# Designing a nanobody against a Streptosporangiaceae toxin

This site on a Streptosporangiaceae toxin poses a mixed chemical problem. Greasy side chains lie beside polar backbone groups and several arginines, so a binder must cover nonpolar surface without leaving polar groups buried and unpaired. All structures and binding outcomes here are computed predictions rather than measurements.

Target sequence: MEVHKAALKHGIAHEDVVHATRGFLIAYPLAHEDEEGPRRELRLGPDRAGNLLETIVLYLDDGRELAIHAMPMRRKYRDLLRGGSRREHV

Starting nanobody: QVQLVESGGGLVQAGGSLRLSCAASGFTVSDNNMAWFRRAPGKEREFVAAITWKGDELFYTDSVKGRFTISRDHAKNTVSLQMNSLRPEDTAVYYCATALPGEIRFYWGQGTRVTVSA

Numbering is sequential along each chain. At the start, binder framework residue F37 rests on target L25 and L52. Among the binding loops, CDR2 faces target H19 and R22, while CDR3 reaches target I26, Y28 and L80. Each mutant is built from and compared with the running best, initially this nanobody.

## 1. R105I

Q: True or false: R105I changes predicted binding very little.

A: False; predicted binding deteriorates sharply. Binder R105, in CDR3, lies against target S85 and R86. Isoleucine removes a positive charge close to that target arginine, which might seem helpful, yet the mutant has no reliable bound structure. The contacts do not explain the loss.

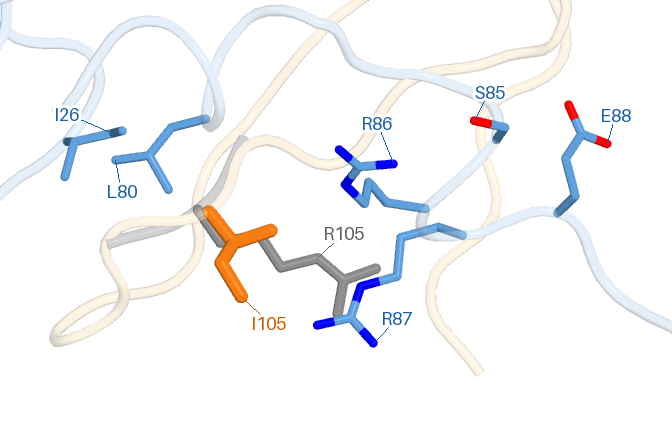
R105I, with the old side chain gray, the new one orange, and target residues including S85 and R86 blue. In every panel, a dashed line is a polar contact in that particular model; the text counts only contacts that most of the models share.

## 2. R105Y, F106Y

Q: Would dropping R105Y with F106Y from the panel mean missing a better binder?

A: No, drop it; computed binding declines steeply. Binder F106 sits on target L25, I26 and L80, where a tyrosine hydroxyl might lack a partner. However, the mutant's placement is uncertain, and losing binder R105 could account for the result.

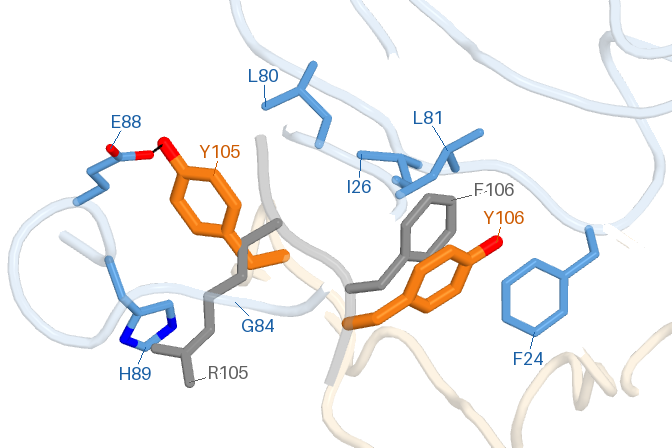
F106Y and R105Y, with target I26, L80 and L81.

## 3. A99Y

Q: Is the A99Y mutant a stronger binder than the running best?

A: No, it is predicted to be weaker. Binder A99, in CDR3, touches target I26 and has only a methyl side chain. A tyrosine ring may be too bulky here, though no dependable model of the complex confirms this.

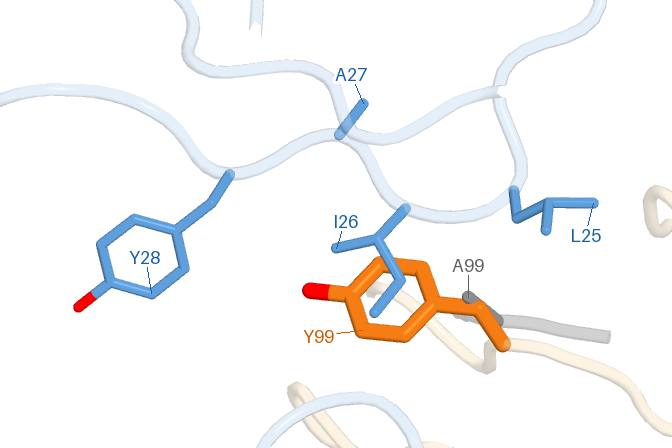
A99Y, with target L25, I26, A27 and Y28.

## 4. G102P, E103D, I104F, R105E

Q: How do G102P, E103D, I104F and R105E rate as a combined modification?

A: Very harmful, the prediction suggests. Binder G102 and E103 only graze the target strand around A27, I104 meets target Y28 and Y77, and R105 lies by target R86. Proline could distort CDR3 and phenylalanine could crowd the tyrosines, but the new contacts are unresolved and no mutation can be singled out.

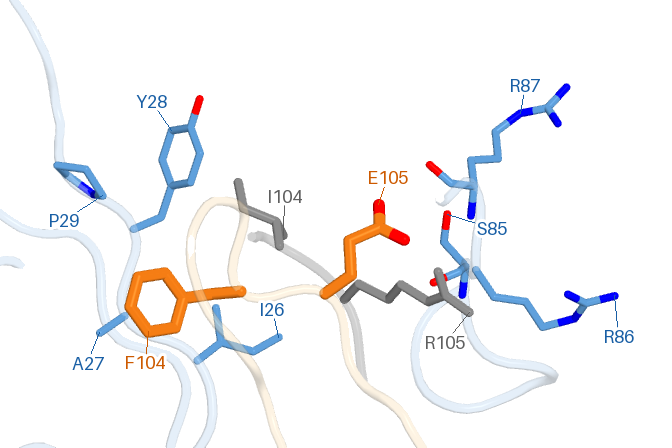
I104F and R105E laid onto the earlier design's pose, with target Y28, S85 and R86.

## 5. N33F, R105T, F106Y, Y107R

Q: Should N33F, R105T, F106Y and Y107R go into affinity maturation together?

A: No; they seem to undermine modelled binding severely, leaving no clear binding mode. Binder N33, in CDR1, hydrogen-bonds to the backbone of target F24, which a phenylalanine side chain cannot do. Binder Y107 has no stable contact, but R105 and F106 both touch the target, so several losses may combine.

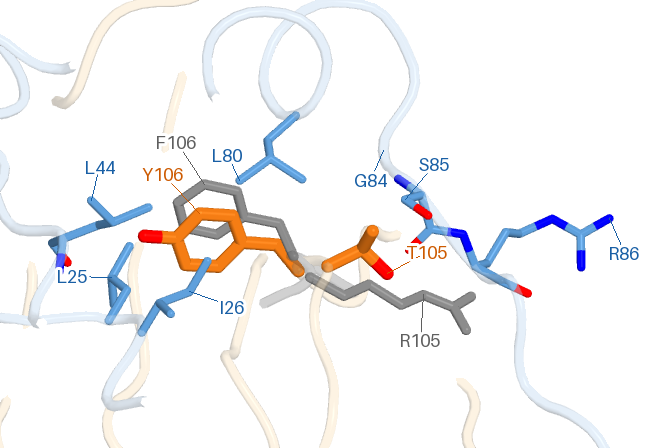
F106Y and R105T laid onto the earlier design's pose, with target L25, I26, L80 and R86.

## 6. R105N

Q: True or false: R105N leaves predicted binding nearly unchanged.

A: False; predicted binding deteriorates. Asparagine is polar but short and neutral, and may not reproduce arginine's packing on target S85 and R86. The mutant cannot be placed reliably, so the cause remains open.

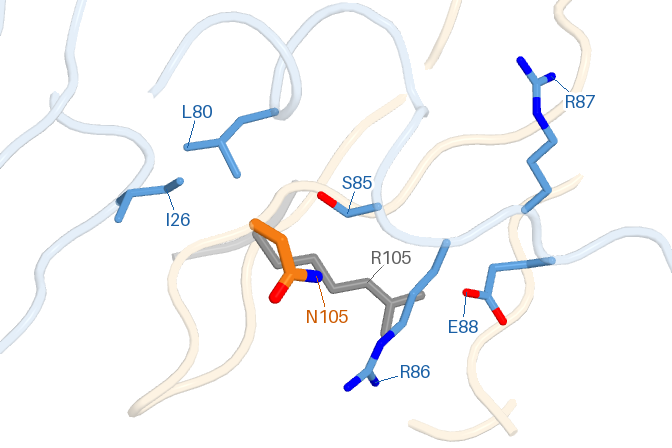
R105N, with target S85, R86 and R87.

## 7. I104L

Q: Would leaving out I104L mean missing a better binder?

A: Yes, keep it; it is predicted to bind better. Binder I104 contacts target Y28 and Y77, and leucine retains these while reaching target L80. Leucine has the same size but branches farther from the backbone, which probably fits this hydrophobic patch better. This mutant becomes the running best.

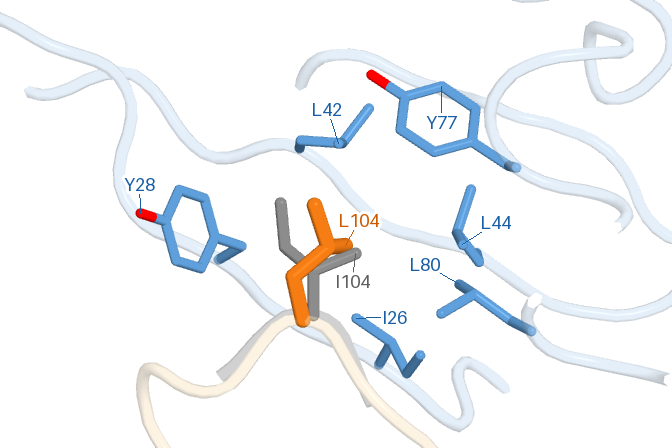
I104L, with target Y28, Y77 and L80.

## 8. F106L

Q: Does the F106L mutant bind more strongly than the running best?

A: No, computed binding is weaker. Both side chains rest on target L25, I26 and L80, so the contacts alone do not explain the difference. The smaller leucine may fill the space less fully in this version of CDR3.

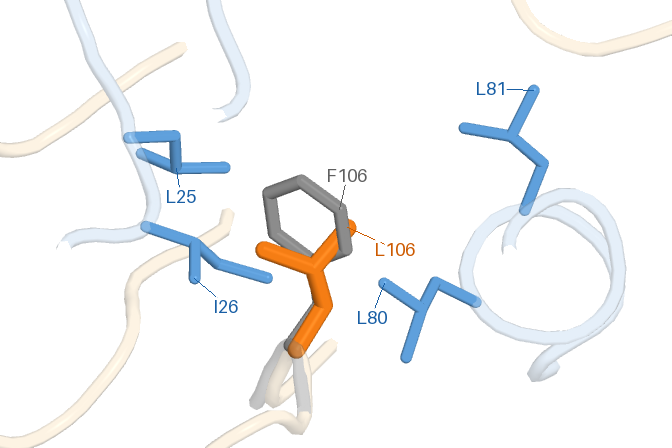
F106L, with target L25, I26, L80 and L81.

## 9. T52N, A99G, P101Y, F106L

Q: How does the combination of T52N, A99G, P101Y and F106L rate?

A: Beneficial, most likely: predicted binding improves, and all four mutations enter the running best. Where binder A99 touches target I26, G99 forms a backbone-to-backbone hydrogen bond with target L25, perhaps because glycine allows a closer approach. Binder P101 has no lasting contact, whereas Y101 lies against target A27, P29 and E41 and hydrogen-bonds to target R39 and E41.

Binder position 52 still only brushes target R22, and 106 keeps its partners. Since F106L alone is unfavorable, the gain probably involves the other mutations, but their shares cannot be separated.

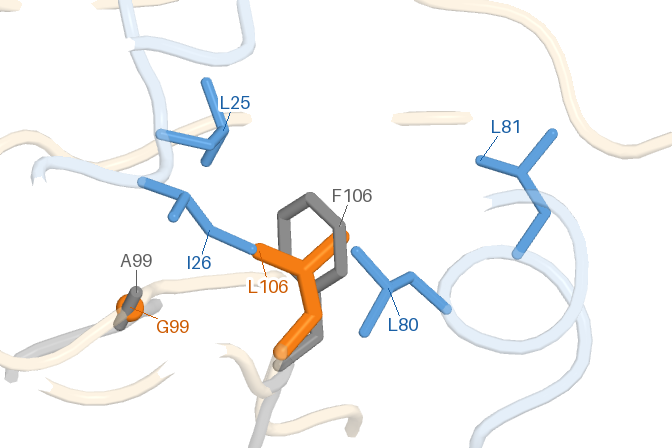
F106L and A99G, with target L25, I26 and L80.

## 10. F59W, L106R

Q: Should F59W with L106R go into the affinity-maturation round?

A: No; predicted binding is far weaker, with no trustworthy bound arrangement. Arginine at binder 106 would bring a charge to hydrophobic target L25, I26 and L80. Tryptophan might also crowd target H19, R22 and G23, where binder F59 sits. Either could be responsible.

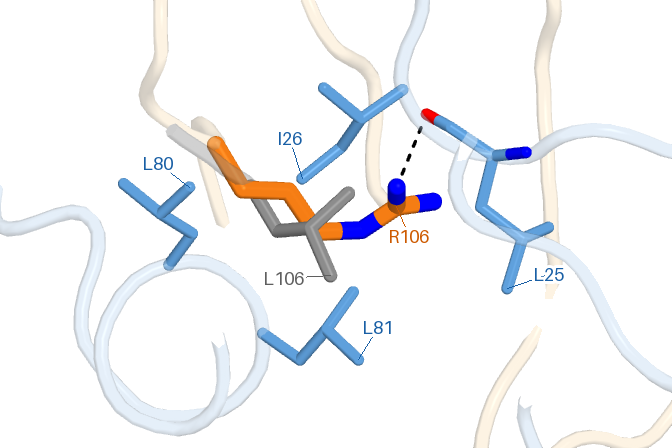
L106R, with target L25, I26, L80 and L81.

## 11. N33Y, Y101N, L104P, L106F

Q: True or false: together, N33Y, Y101N, L104P and L106F make little difference.

A: False; modelled binding deteriorates greatly. The mutations put at risk binder N33's bond to target F24, Y101's network around target E41, and L104's packing on target Y28. L106F restores the original ring facing target L25 and I26. With the mutant's position uncertain, the damage cannot be apportioned.

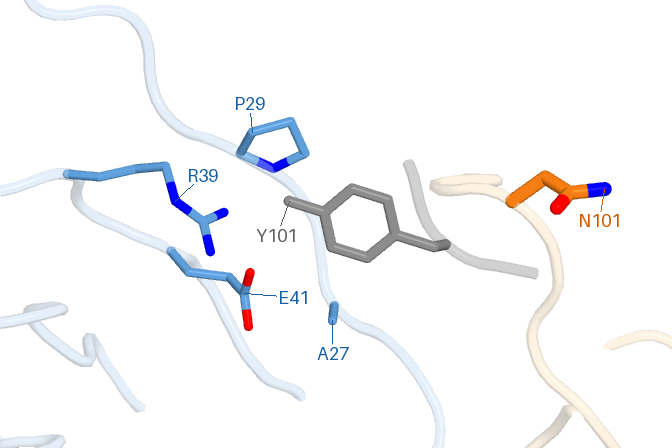
Y101N laid onto the earlier design's pose, with target A27, P29, R39 and E41.

## 12. F59L, G99R, G102K, L104I

Q: Would discarding the F59L, G99R, G102K, L104I mutant mean missing a better binder?

A: No; expected binding falls sharply, and no convincing complex emerges. Binder G99 and G102 pair their backbones with target L25 and A27, respectively, and long charged side chains could disrupt that close fit. The mutant also removes the ring beside target H19 and reverses the favorable I104L, so the explanation is tentative.

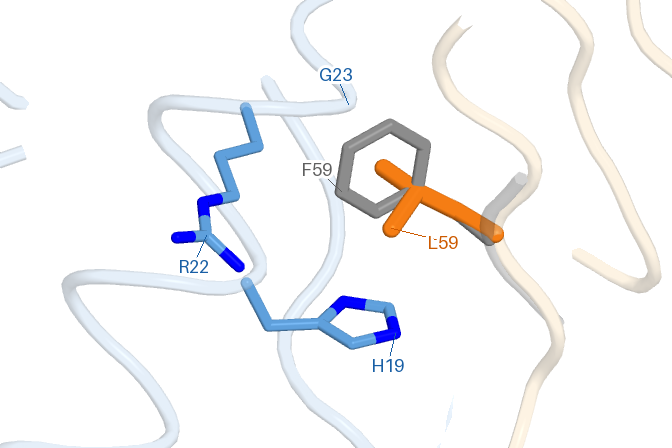
F59L, with target H19, R22 and G23.

## 13. E103L, L104V

Q: Is the E103L, L104V mutant a stronger binder than the running best?

A: No, it is modelled as weaker. Binder 103 goes from skimming the target strand to contacting target H89. Binder L104 touches target Y28 in the running best, while V104 touches Y77 as well, and binder R105 gains packing on target R86. These added contacts do not explain the decline, although the shorter valine may fit less snugly.

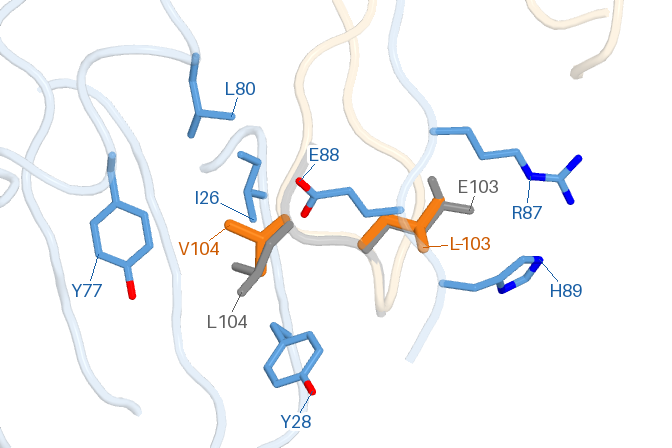
L104V and E103L, with target Y28, Y77 and H89.

## 14. V29F, F59S

Q: How does V29F with F59S rate as a modification?

A: Beneficial, according to the prediction, and both join the running best. Binder F59 lies across target H19, R22 and G23, whereas the small, polar S59 hydrogen-bonds to H19 and touches target P46. Binder E57 gains packing on target H19, and binder K65 bonds to the backbone of target R48.

In exchange, binder T61 loses its bond to target A49, and binder L106 and W108 lose contacts with target L80. Binder 29, in CDR1, has no steady contact either way, so serine is the more visible explanation, but neither mutation is tested alone.

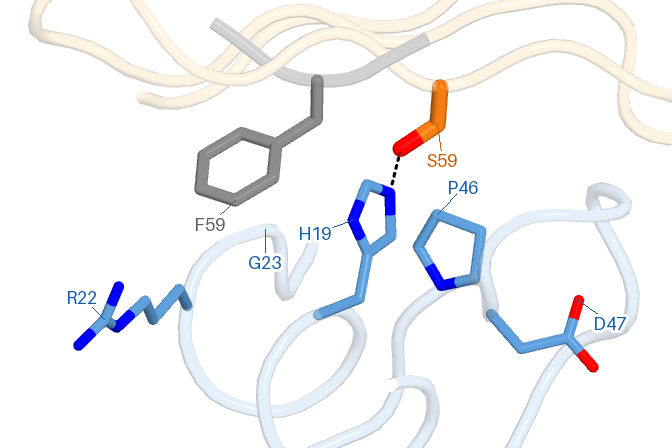
F59S, with target H19, R22, G23 and P46.

## 15. N33D

Q: Does N33D belong in the affinity-maturation round?

A: No; it seems to undermine predicted binding badly. Binder N33 hydrogen-bonds to the backbone of target R22 and F24, while D33 hardly reaches F24. Aspartate has a similar shape but lacks the amide hydrogen-bond donor, which probably matters here. Binder E57 and S59 also lose packing, although W108 regains its bond to the backbone of target L80.

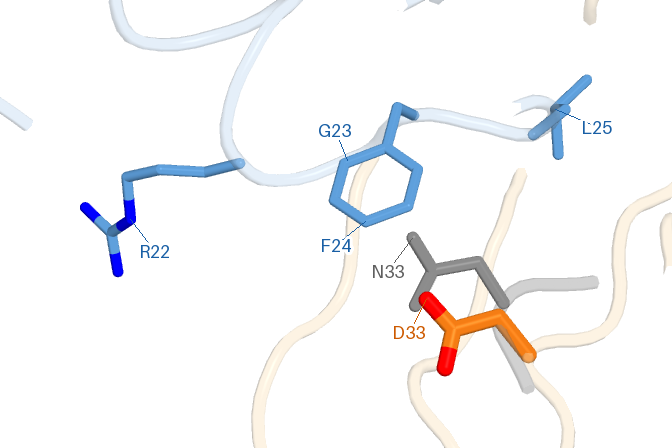
N33D, with target R22, G23, F24 and L25.

## 16. L104Y

Q: True or false: compared with the running best, L104Y changes binding very little.

A: True, as computed. Tyrosine keeps leucine's contacts with target Y28 and Y77 and adds L80, while binder N33 gains target G23. Binder E57 loses packing on target H19, and binder D62 loses its hold on target A49. Gains and losses may cancel, and the running best keeps leucine.

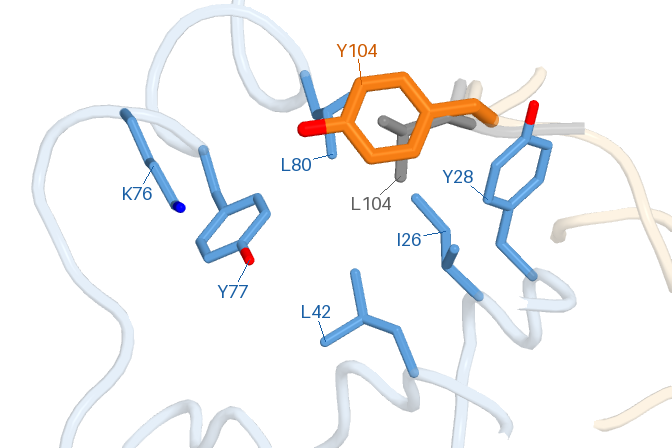
L104Y, with target Y28, Y77 and L80.

## 17. L58P, S59I

Q: Would dropping L58P with S59I mean missing a better binder?

A: No, drop it; predicted binding declines. Binder I59 touches target H19 but lacks serine's hydrogen bond to it and its contact with target P46. Proline at binder 58 loses a faint contact with target H19 and may distort CDR2. Binder E57 also loses packing, and D62 its backbone bond with target A49. Either mutation could contribute.

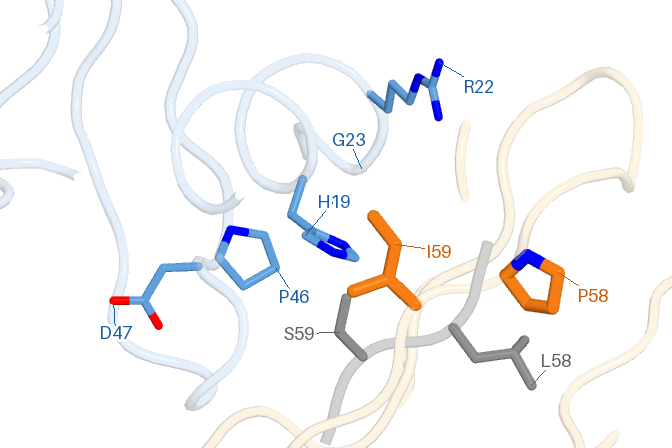
S59I and L58P, with target H19, R22 and P46.

## 18. R105I

Q: On the present running best, does R105I give a stronger binder?

A: No, it is predicted to be weaker. Binder R105 now only grazes target I26 and L80. Isoleucine instead meets target R87, E88 and H89, while binder E57 loses packing on target H19. That polar tail may offer a hydrophobic side chain little, but the preference for arginine remains unexplained.

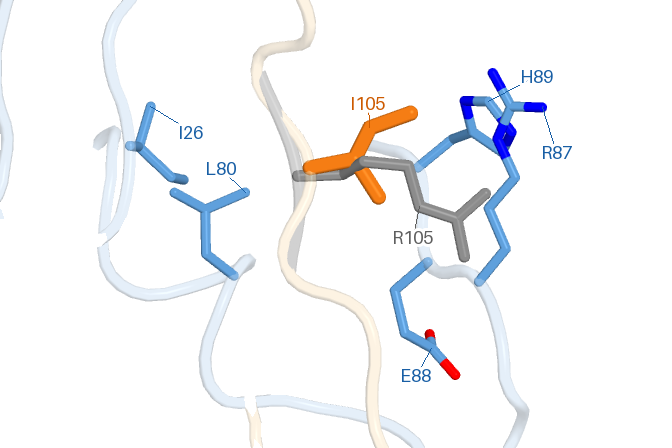
R105I, with target R87, E88 and H89.

## What this target wants from a binder

The best design overall is mutant 14, carrying V29F, T52N, F59S, A99G, P101Y, I104L and F106L. It is predicted to bind far better than the start, with a confidently modelled interface.

Final sequence: QVQLVESGGGLVQAGGSLRLSCAASGFTFSDNNMAWFRRAPGKEREFVAAINWKGDELSYTDSVKGRFTISRDHAKNTVSLQMNSLRPEDTAVYYCATGLYGELRLYWGQGTRVTVSA

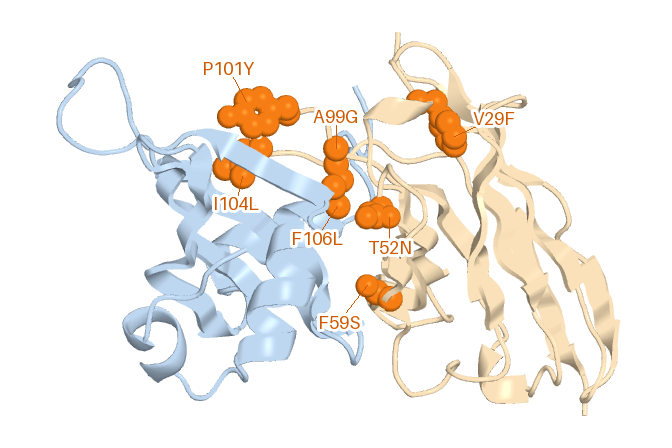
The final complex, with the target pale blue, the binder pale orange, and side chains that differ from the start as orange spheres.

The predictions favor a CDR3 that pairs with the target backbone at L25 and A27, using glycines at binder 99 and 102. Between them, Y101 offers a ring for packing and hydrogen bonds to target R39 and E41. Hydrophobic cover comes from binder F37 and L106 around target L25, and from leucine, or about equally tyrosine, at binder 104 against target Y28 and Y77.

Around this core, they favor an amide at binder 33 for the target backbone and a small hydroxyl side chain at 59 for target H19. The framework contributes too, with binder F47 on target P46 and binder E44 in a salt bridge with target R82.

The predictions argue against aspartate at binder 33, bulk at 99 and replacing R105. Less certainly, because the evidence comes from combined mutations, they also disfavor charge at 106 and proline at 58, 102 or 104.